# Mutating a minibinder against a Parapedobacter DUF4398 protein

The surface covered by this binder was a mostly helical patch on a DUF4398 domain-containing protein from Parapedobacter. Aromatic and aliphatic side chains formed its middle, with acidic and basic ones around them.

Target sequence: MKTFVLSTLISVAALGNSFASTPNDPSNDKNTVTTLKETAAFHQQNMVVLYNQYDLAEARIKASRGNHAELERDHKFFVGVYEQDIADGIRVEQSKKAIEEINARYAKLHAERDAYEAKAIAKLQKHLQVALKKEEKAYAKAKDALAETVTAAR

Starting binder, 64 residues: MSKDELKDKLDEYIKEIFKKIGVTKDNFFSIDKEELTKELSKKFPELTKNEIAAAIYGVYAKDV

Every structure here, and every call on whether binding went up or down, came from computation and was never checked by experiment.

At the start, a binder loop containing F28, F29 and S30 lay against the target around E70, D74 and F78. Binder helix 2 brought K33 and E34 to target F77, while helix 3 reached F78, V81, D85 and R105. Below, residues numbered 65 or higher belong to the target, and lower numbers belong to the binder unless stated otherwise. Each step was made on, and compared with, the best design up to that point, called the working design.

## Step 1: K25L+I56R

K25, in the loop, had no consistent partner, while I56 on helix 3 rested against target F78. The double mutant ranked far lower, and it could not be placed reliably on the target. Putting a charge into a hydrophobic contact was the likelier problem, although K25L may have contributed.

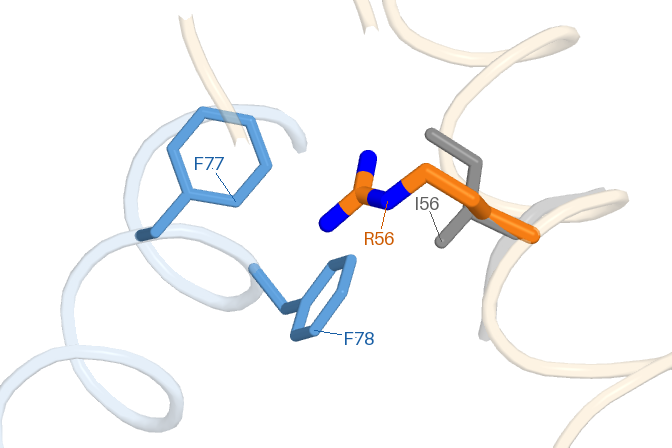
I56R overlaid on the earlier design's pose near target F77 and F78, with the old side chain gray, the new one orange and target residues blue. Each close-up shows one of several predicted models, with close polar atoms joined by dashes; a bond that most other predictions lack is treated as absent in the text.

## Step 2: G58N

G58 sat in helix 3 without a lasting target contact. Asparagine there gave a better predicted binder, which became the working design. N58 did not engage the target either, but K25 gained a salt bridge to E112. Glycine is very flexible, so replacing it may have steadied the helix.

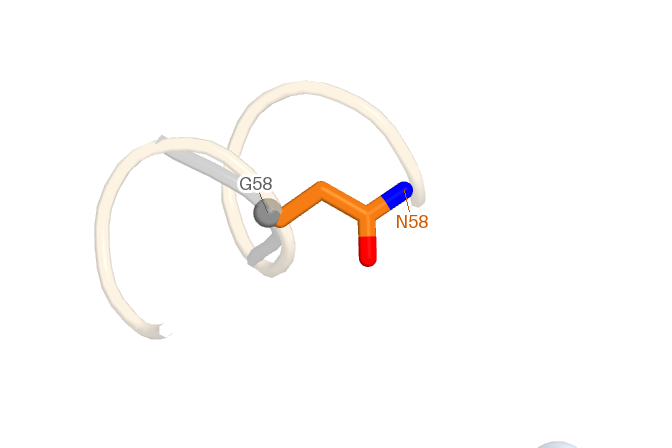
G58N, with no target residue close enough to be drawn.

## Step 3: A54F+A61L

Both alanines were on helix 3, A54 grazing target Y82 and A61 grazing R105. Enlarging them together produced a far poorer predicted binder with no dependable binding position. One or both side chains may have been too bulky for the space available.

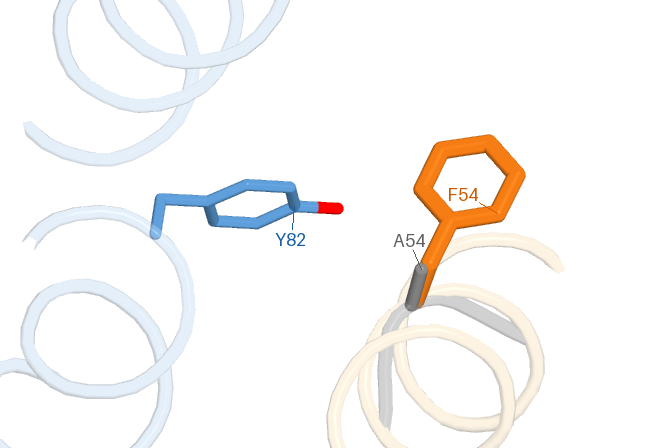
A54F beside target Y82, overlaid on the earlier design's pose.

## Step 4: D26I+F28L

In the loop, D26 brushed target R65 and G66, and F28 leaned on F78. This pair ranked far lower. I26 only skimmed target T3 and R65, and L28 held no regular contact. Neighboring F29 moved from D74 and Y106 toward G66, and the K25 salt bridge disappeared. Losing the aromatic pairing with F78 may have unsettled the loop, though D26I could have done so too.

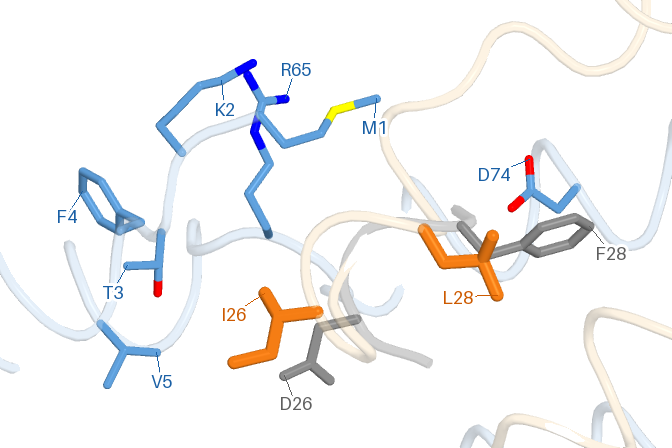
D26I+F28L with target R65, D74 and the target's N-terminal stretch, M1 to V5.

## Step 5: Y57L

Y57 on helix 3 lay across target F78, I102 and R105. With leucine in its place, the design ranked lower. L57 kept F78 and I102 but no longer reached R105, and K25 lost its bridge to E112. A broad ring can lie along an arginine side chain, which probably made tyrosine the better fit.

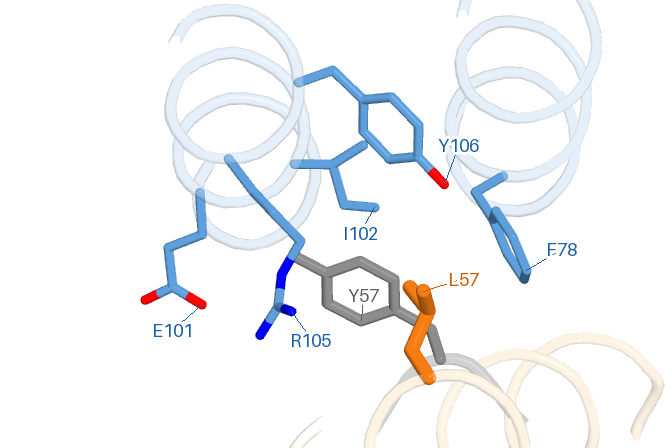
Y57L among target F78, E101, I102, R105 and Y106.

## Step 6: N50I

N50, also on helix 3, touched target V81 and hydrogen-bonded to D85. The isoleucine version was a poorer predicted binder. It met V81 and Q84, but the bond to D85 was gone, as was the K25 salt bridge. The acidic D85 seemed to need a polar partner, which a hydrocarbon side chain could not be.

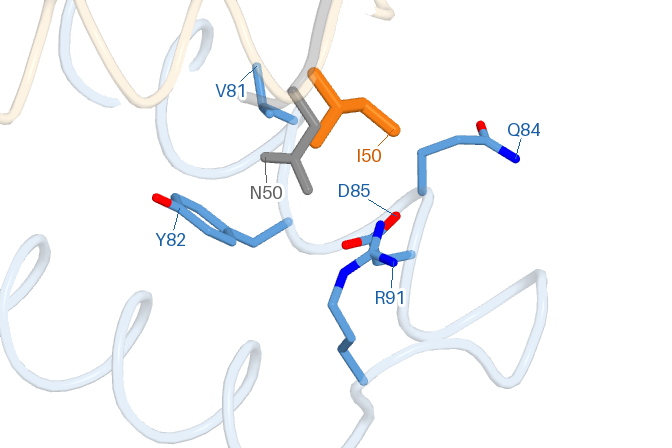
N50I near target V81, Y82, Q84, D85 and R91.

## Step 7: K33F+A53G

K33 on helix 2 formed a salt bridge with target D74 and lay along F77 and F78, close to the similarly charged R73. A53 on helix 3 nestled against F77 and V81. The combination ranked lower.

F33 kept the packing without the salt bridge, and G53 hardly reached F78 and V81. The binder shifted, separating F28 from F78 and F29 from E70. Either the missing charge or a loosened helix could have been responsible.

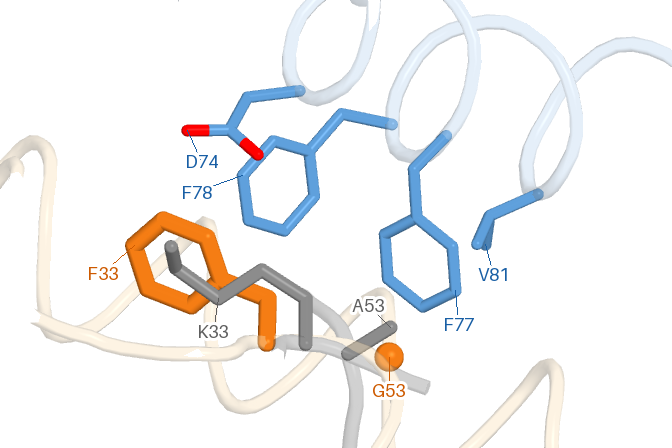
K33F+A53G with target D74, F77, F78 and V81.

## Step 8: F29Y+I56R

Loop residue F29 sat among target E70, L71, D74, Y106 and L109, with a backbone hydrogen bond to R73, and I56 contacted F78. The result was a far poorer predicted binder whose placement was uncertain. I56R had now appeared in both this large drop and that of step 1, which cast suspicion on the arginine and left the tyrosine's effect unknown.

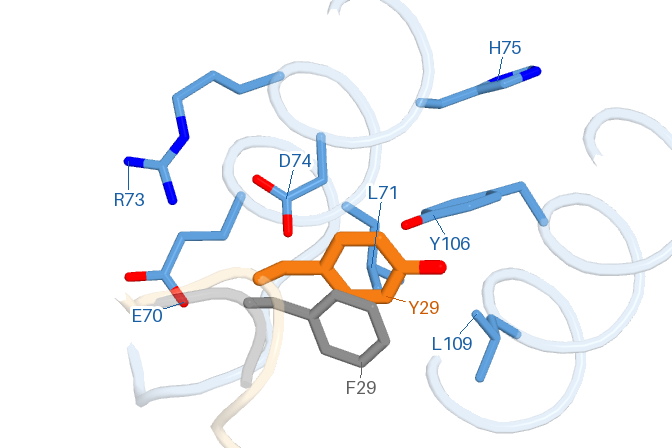
F29Y overlaid on the earlier design's pose, near target E70, L71, D74, Y106 and L109.

## Step 9: F29K+K49R

F29 occupied the partly hydrophobic site by target L71, Y106 and L109, whereas K49 on helix 3 only glanced off F77. Mutating both left the design ranked far lower, without a trustworthy model of the complex. Lysine may have been costly to bury there despite the nearby acids, but K49R was not tested separately.

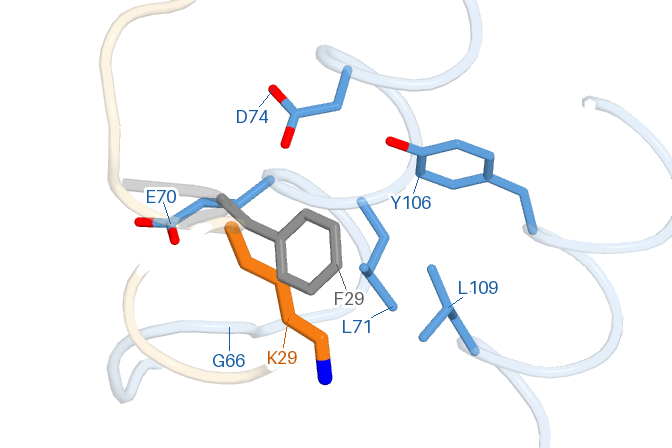
F29K with target G66, E70, L71, D74, Y106 and L109.

## Step 10: S30V+Y57F

S30 in the loop hydrogen-bonded to target E70, and Y57 covered F78, I102 and R105. Removing both hydroxyls made a far poorer predicted binder. F57 retained the ring's packing, but V30 lost E70 and merely brushed R65, while F29 slid off E70, L71 and D74 toward R65 and G66. This suggested that serine had held the loop in position, without ruling out a cost from Y57F.

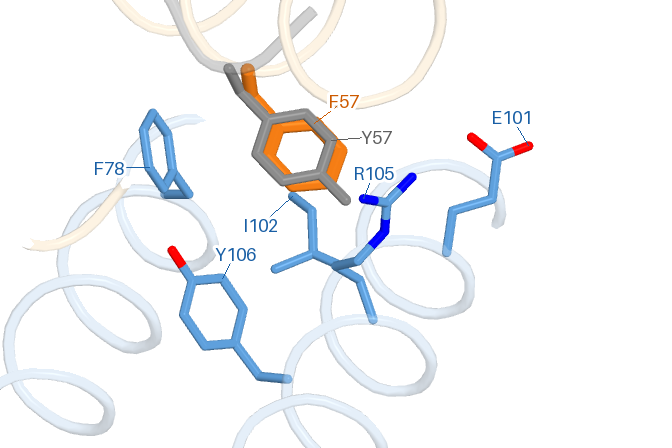
Y57F among target F78, E101, I102, R105 and Y106.

## Step 11: E34Q+Y60F

E34 on helix 2 rested on target F77, and Y60 on helix 3 rested on R105. The variant carrying both mutations ranked lower. Q34 still met F77, while F60 made only marginal contact with R105. That weakened contact or the loss of the glutamate's charge might have mattered, but the structures did not settle it.

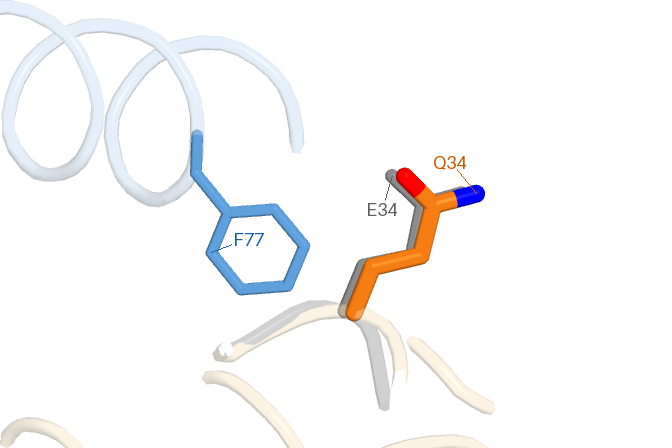
E34Q beside target F77.

## Step 12: K33M+E34L

These helix 2 neighbors both contacted target F77, with K33 also touching F78 and pairing with D74. Making both hydrophobic gave a far poorer predicted binder, and no reliable bound arrangement emerged. As in step 7, position 33 could no longer form its salt bridge, and extra hydrophobicity apparently did not compensate.

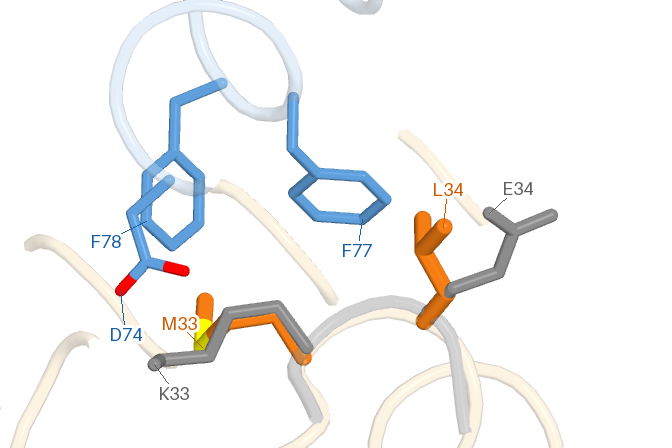
K33M+E34L overlaid on the earlier design's pose, with target D74, F77 and F78.

## Step 13: F29A+Y60F

F29 contacted target E70, L71, D74, Y106 and L109, and Y60 lay against R105. This pair ranked higher and joined G58N in the working design.

A29 kept E70, L71 and the backbone bond to R73, while F60 moved onto L109. D26 gained a backbone-to-backbone hydrogen bond with G66, and Y57 gained a hydrogen bond to E101. Removing the ring at position 29 may have let the binder settle with F60 taking over at L109. That would fit Y60F faring differently in step 11, but neither mutation was isolated.

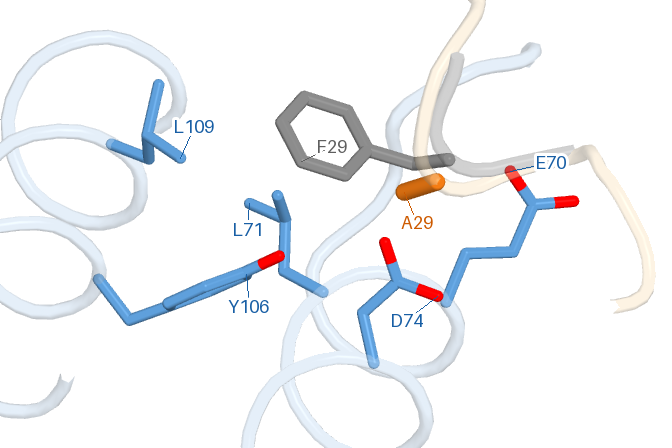
F29A with target E70, L71, D74, Y106 and L109.

## Step 14: D26P+E34R

D26 bonded to target G66 through its backbone, and E34 touched F77. The ranking stayed about level, so neither mutation was kept. P26 preserved the G66 bond and added contact with R65, R34 stayed on F77, and A29 lost L71. Unless opposing effects cancelled, neither position depended on a negative charge.

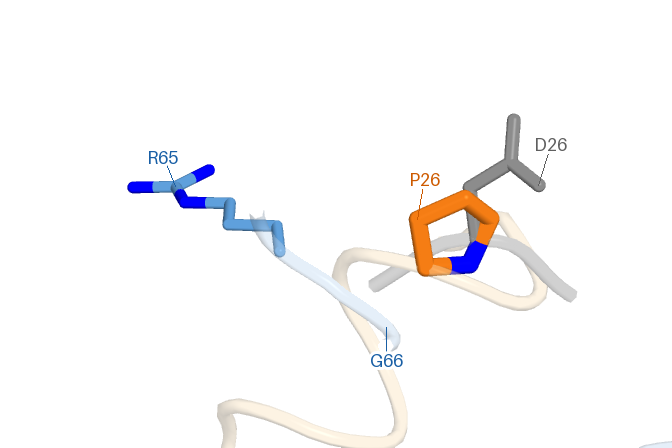
D26P beside target R65 and G66.

## Step 15: F28M+I31Y

Within the loop, F28 pressed against target F78, while I31 lightly touched R73 and D74. The mutant was a poorer predicted binder. M28 found no stable partner, and Y31 remained peripheral. Binder D32 gained a salt bridge to R73, but the hydrogen bonds from D26 to G66 and from S30 to E70 were lost. As in step 4, the loop rearranged when F28 was replaced, hinting that the ring anchored it, though each case included another mutation.

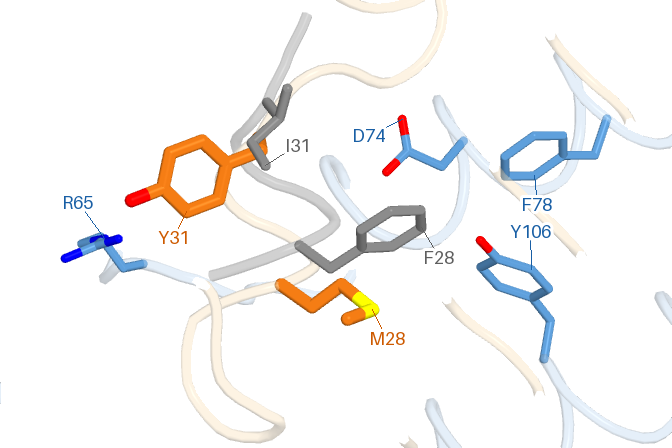
F28M+I31Y with target R65, D74, F78 and Y106.

## Step 16: N50K+F60M

N50 contacted target V81 and hydrogen-bonded to D85, and F60 sat on L109. Predicted binding was essentially unchanged, and the working design stayed as it was. K50 formed a salt bridge with D85 and touched V81 and Y82, but approached the positive R91. M60 moved to R105. Lysine plausibly satisfied D85, with any benefit offset by repulsion or by the loss of the L109 contact.

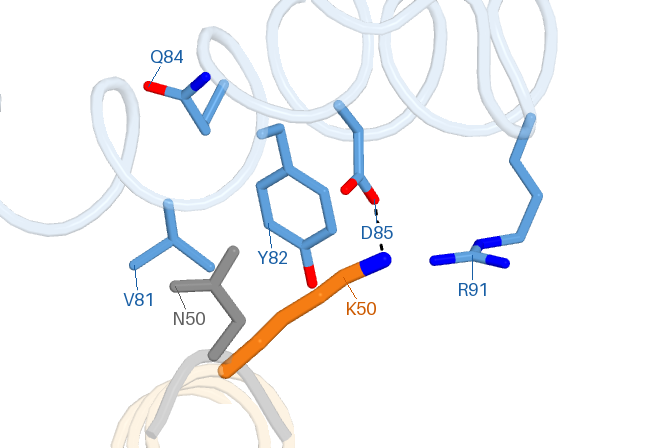
N50K near target V81, Y82, Q84, D85 and R91.

## Step 17: K9A+A54I

K9 on helix 1 had no persistent target contact, and A54 only just reached Y82. Together the mutations made a better predicted binder, and both were carried forward.

A9 stayed out of contact, while I54 fitted against V81 and Y82. F28 added contact with D74 and Y57 hydrogen-bonded to R105, although the loop's backbone bonds to G66 and R73 were lost. Filling the gap beside Y82 was the most direct explanation, but helix-favoring alanine at position 9 might also have helped.

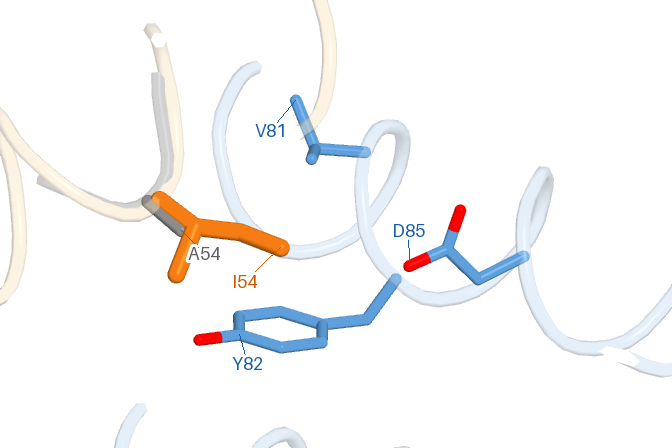
A54I with target V81, Y82 and D85.

## Step 18: K33R+A53Y

K33 paired with target D74 and lay along F77 and F78, while A53 sat against F77 and V81. With both enlarged, the design ranked far lower and had no well-defined position on the target. Arginine preserved the charge, so crowding by tyrosine was a reasonable suspect, though arginine's wider tip may also have fitted badly.

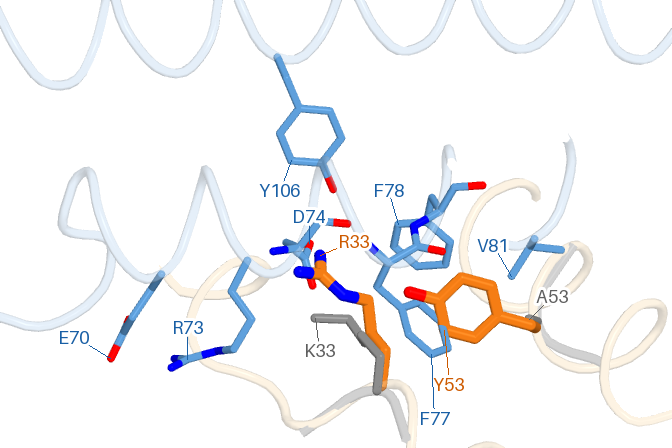
K33R+A53Y overlaid on the earlier design's pose, near target D74, F77, F78 and V81.

## Step 19: N50V+I54L

N50 hydrogen-bonded to target D85 and the backbone of V81, and I54 contacted V81 and Y82. A far poorer predicted binder resulted. V50 touched V81 and D85 without hydrogen bonding, and L54 kept only Y82. The loop regained its backbone bonds, but F28 lost D74 and Y57 lost its bond to E101. Leaving D85 without its polar partner probably hurt, as in step 6, and leucine's different branching may have added to the loss.

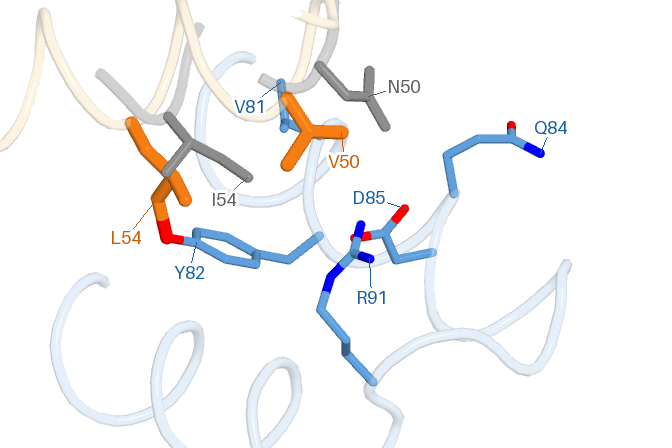
N50V+I54L near target V81, Y82, Q84, D85 and R91.

## The final design: K9A+F29A+A54I+G58N+Y60F

The working design from step 17 was the best overall. It ranked far higher than the start, and its interface was predicted with confidence.

Final sequence: MSKDELKDALDEYIKEIFKKIGVTKDNFASIDKEELTKELSKKFPELTKNEIAIAIYNVFAKDV

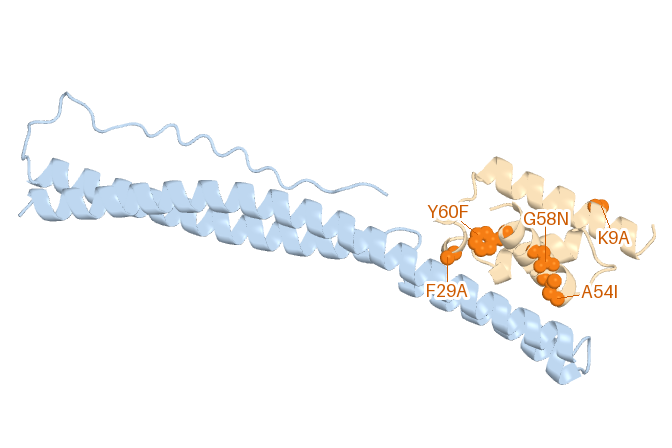
The whole final complex, with the target pale blue, the binder pale orange and side chains that differ from the start as orange spheres.

## What this target wanted from a binder

The predictions favored closely fitted hydrophobic cover over target F77, F78, V81 and Y82. On the binder, that meant an aromatic ring at 28, a small alanine at 53, and isoleucines at 54 and 56. Tyrosine suited 57, where it spanned F78, I102 and R105 and could hydrogen-bond to E101. Alanine at 29 and phenylalanine at 60 were favored as a pair, and asparagine was preferred to glycine at 58 despite making no direct contact.

The target's acids were best matched with polar partners: binder S30 for E70, K33 for D74, and N50, or possibly lysine, for D85. Positions 26 and 34 looked more permissive, and the K25 salt bridge was absent from the final design.

The predictions disfavored hydrophobic replacements at 30, 33 and 50, loss of the ring at 28 or 57, arginine at 56, lysine at 29, and bulky aromatics at 53 or 54. Only N50I and Y57L among these were tested alone, so the other cautions were inferences from paired mutations.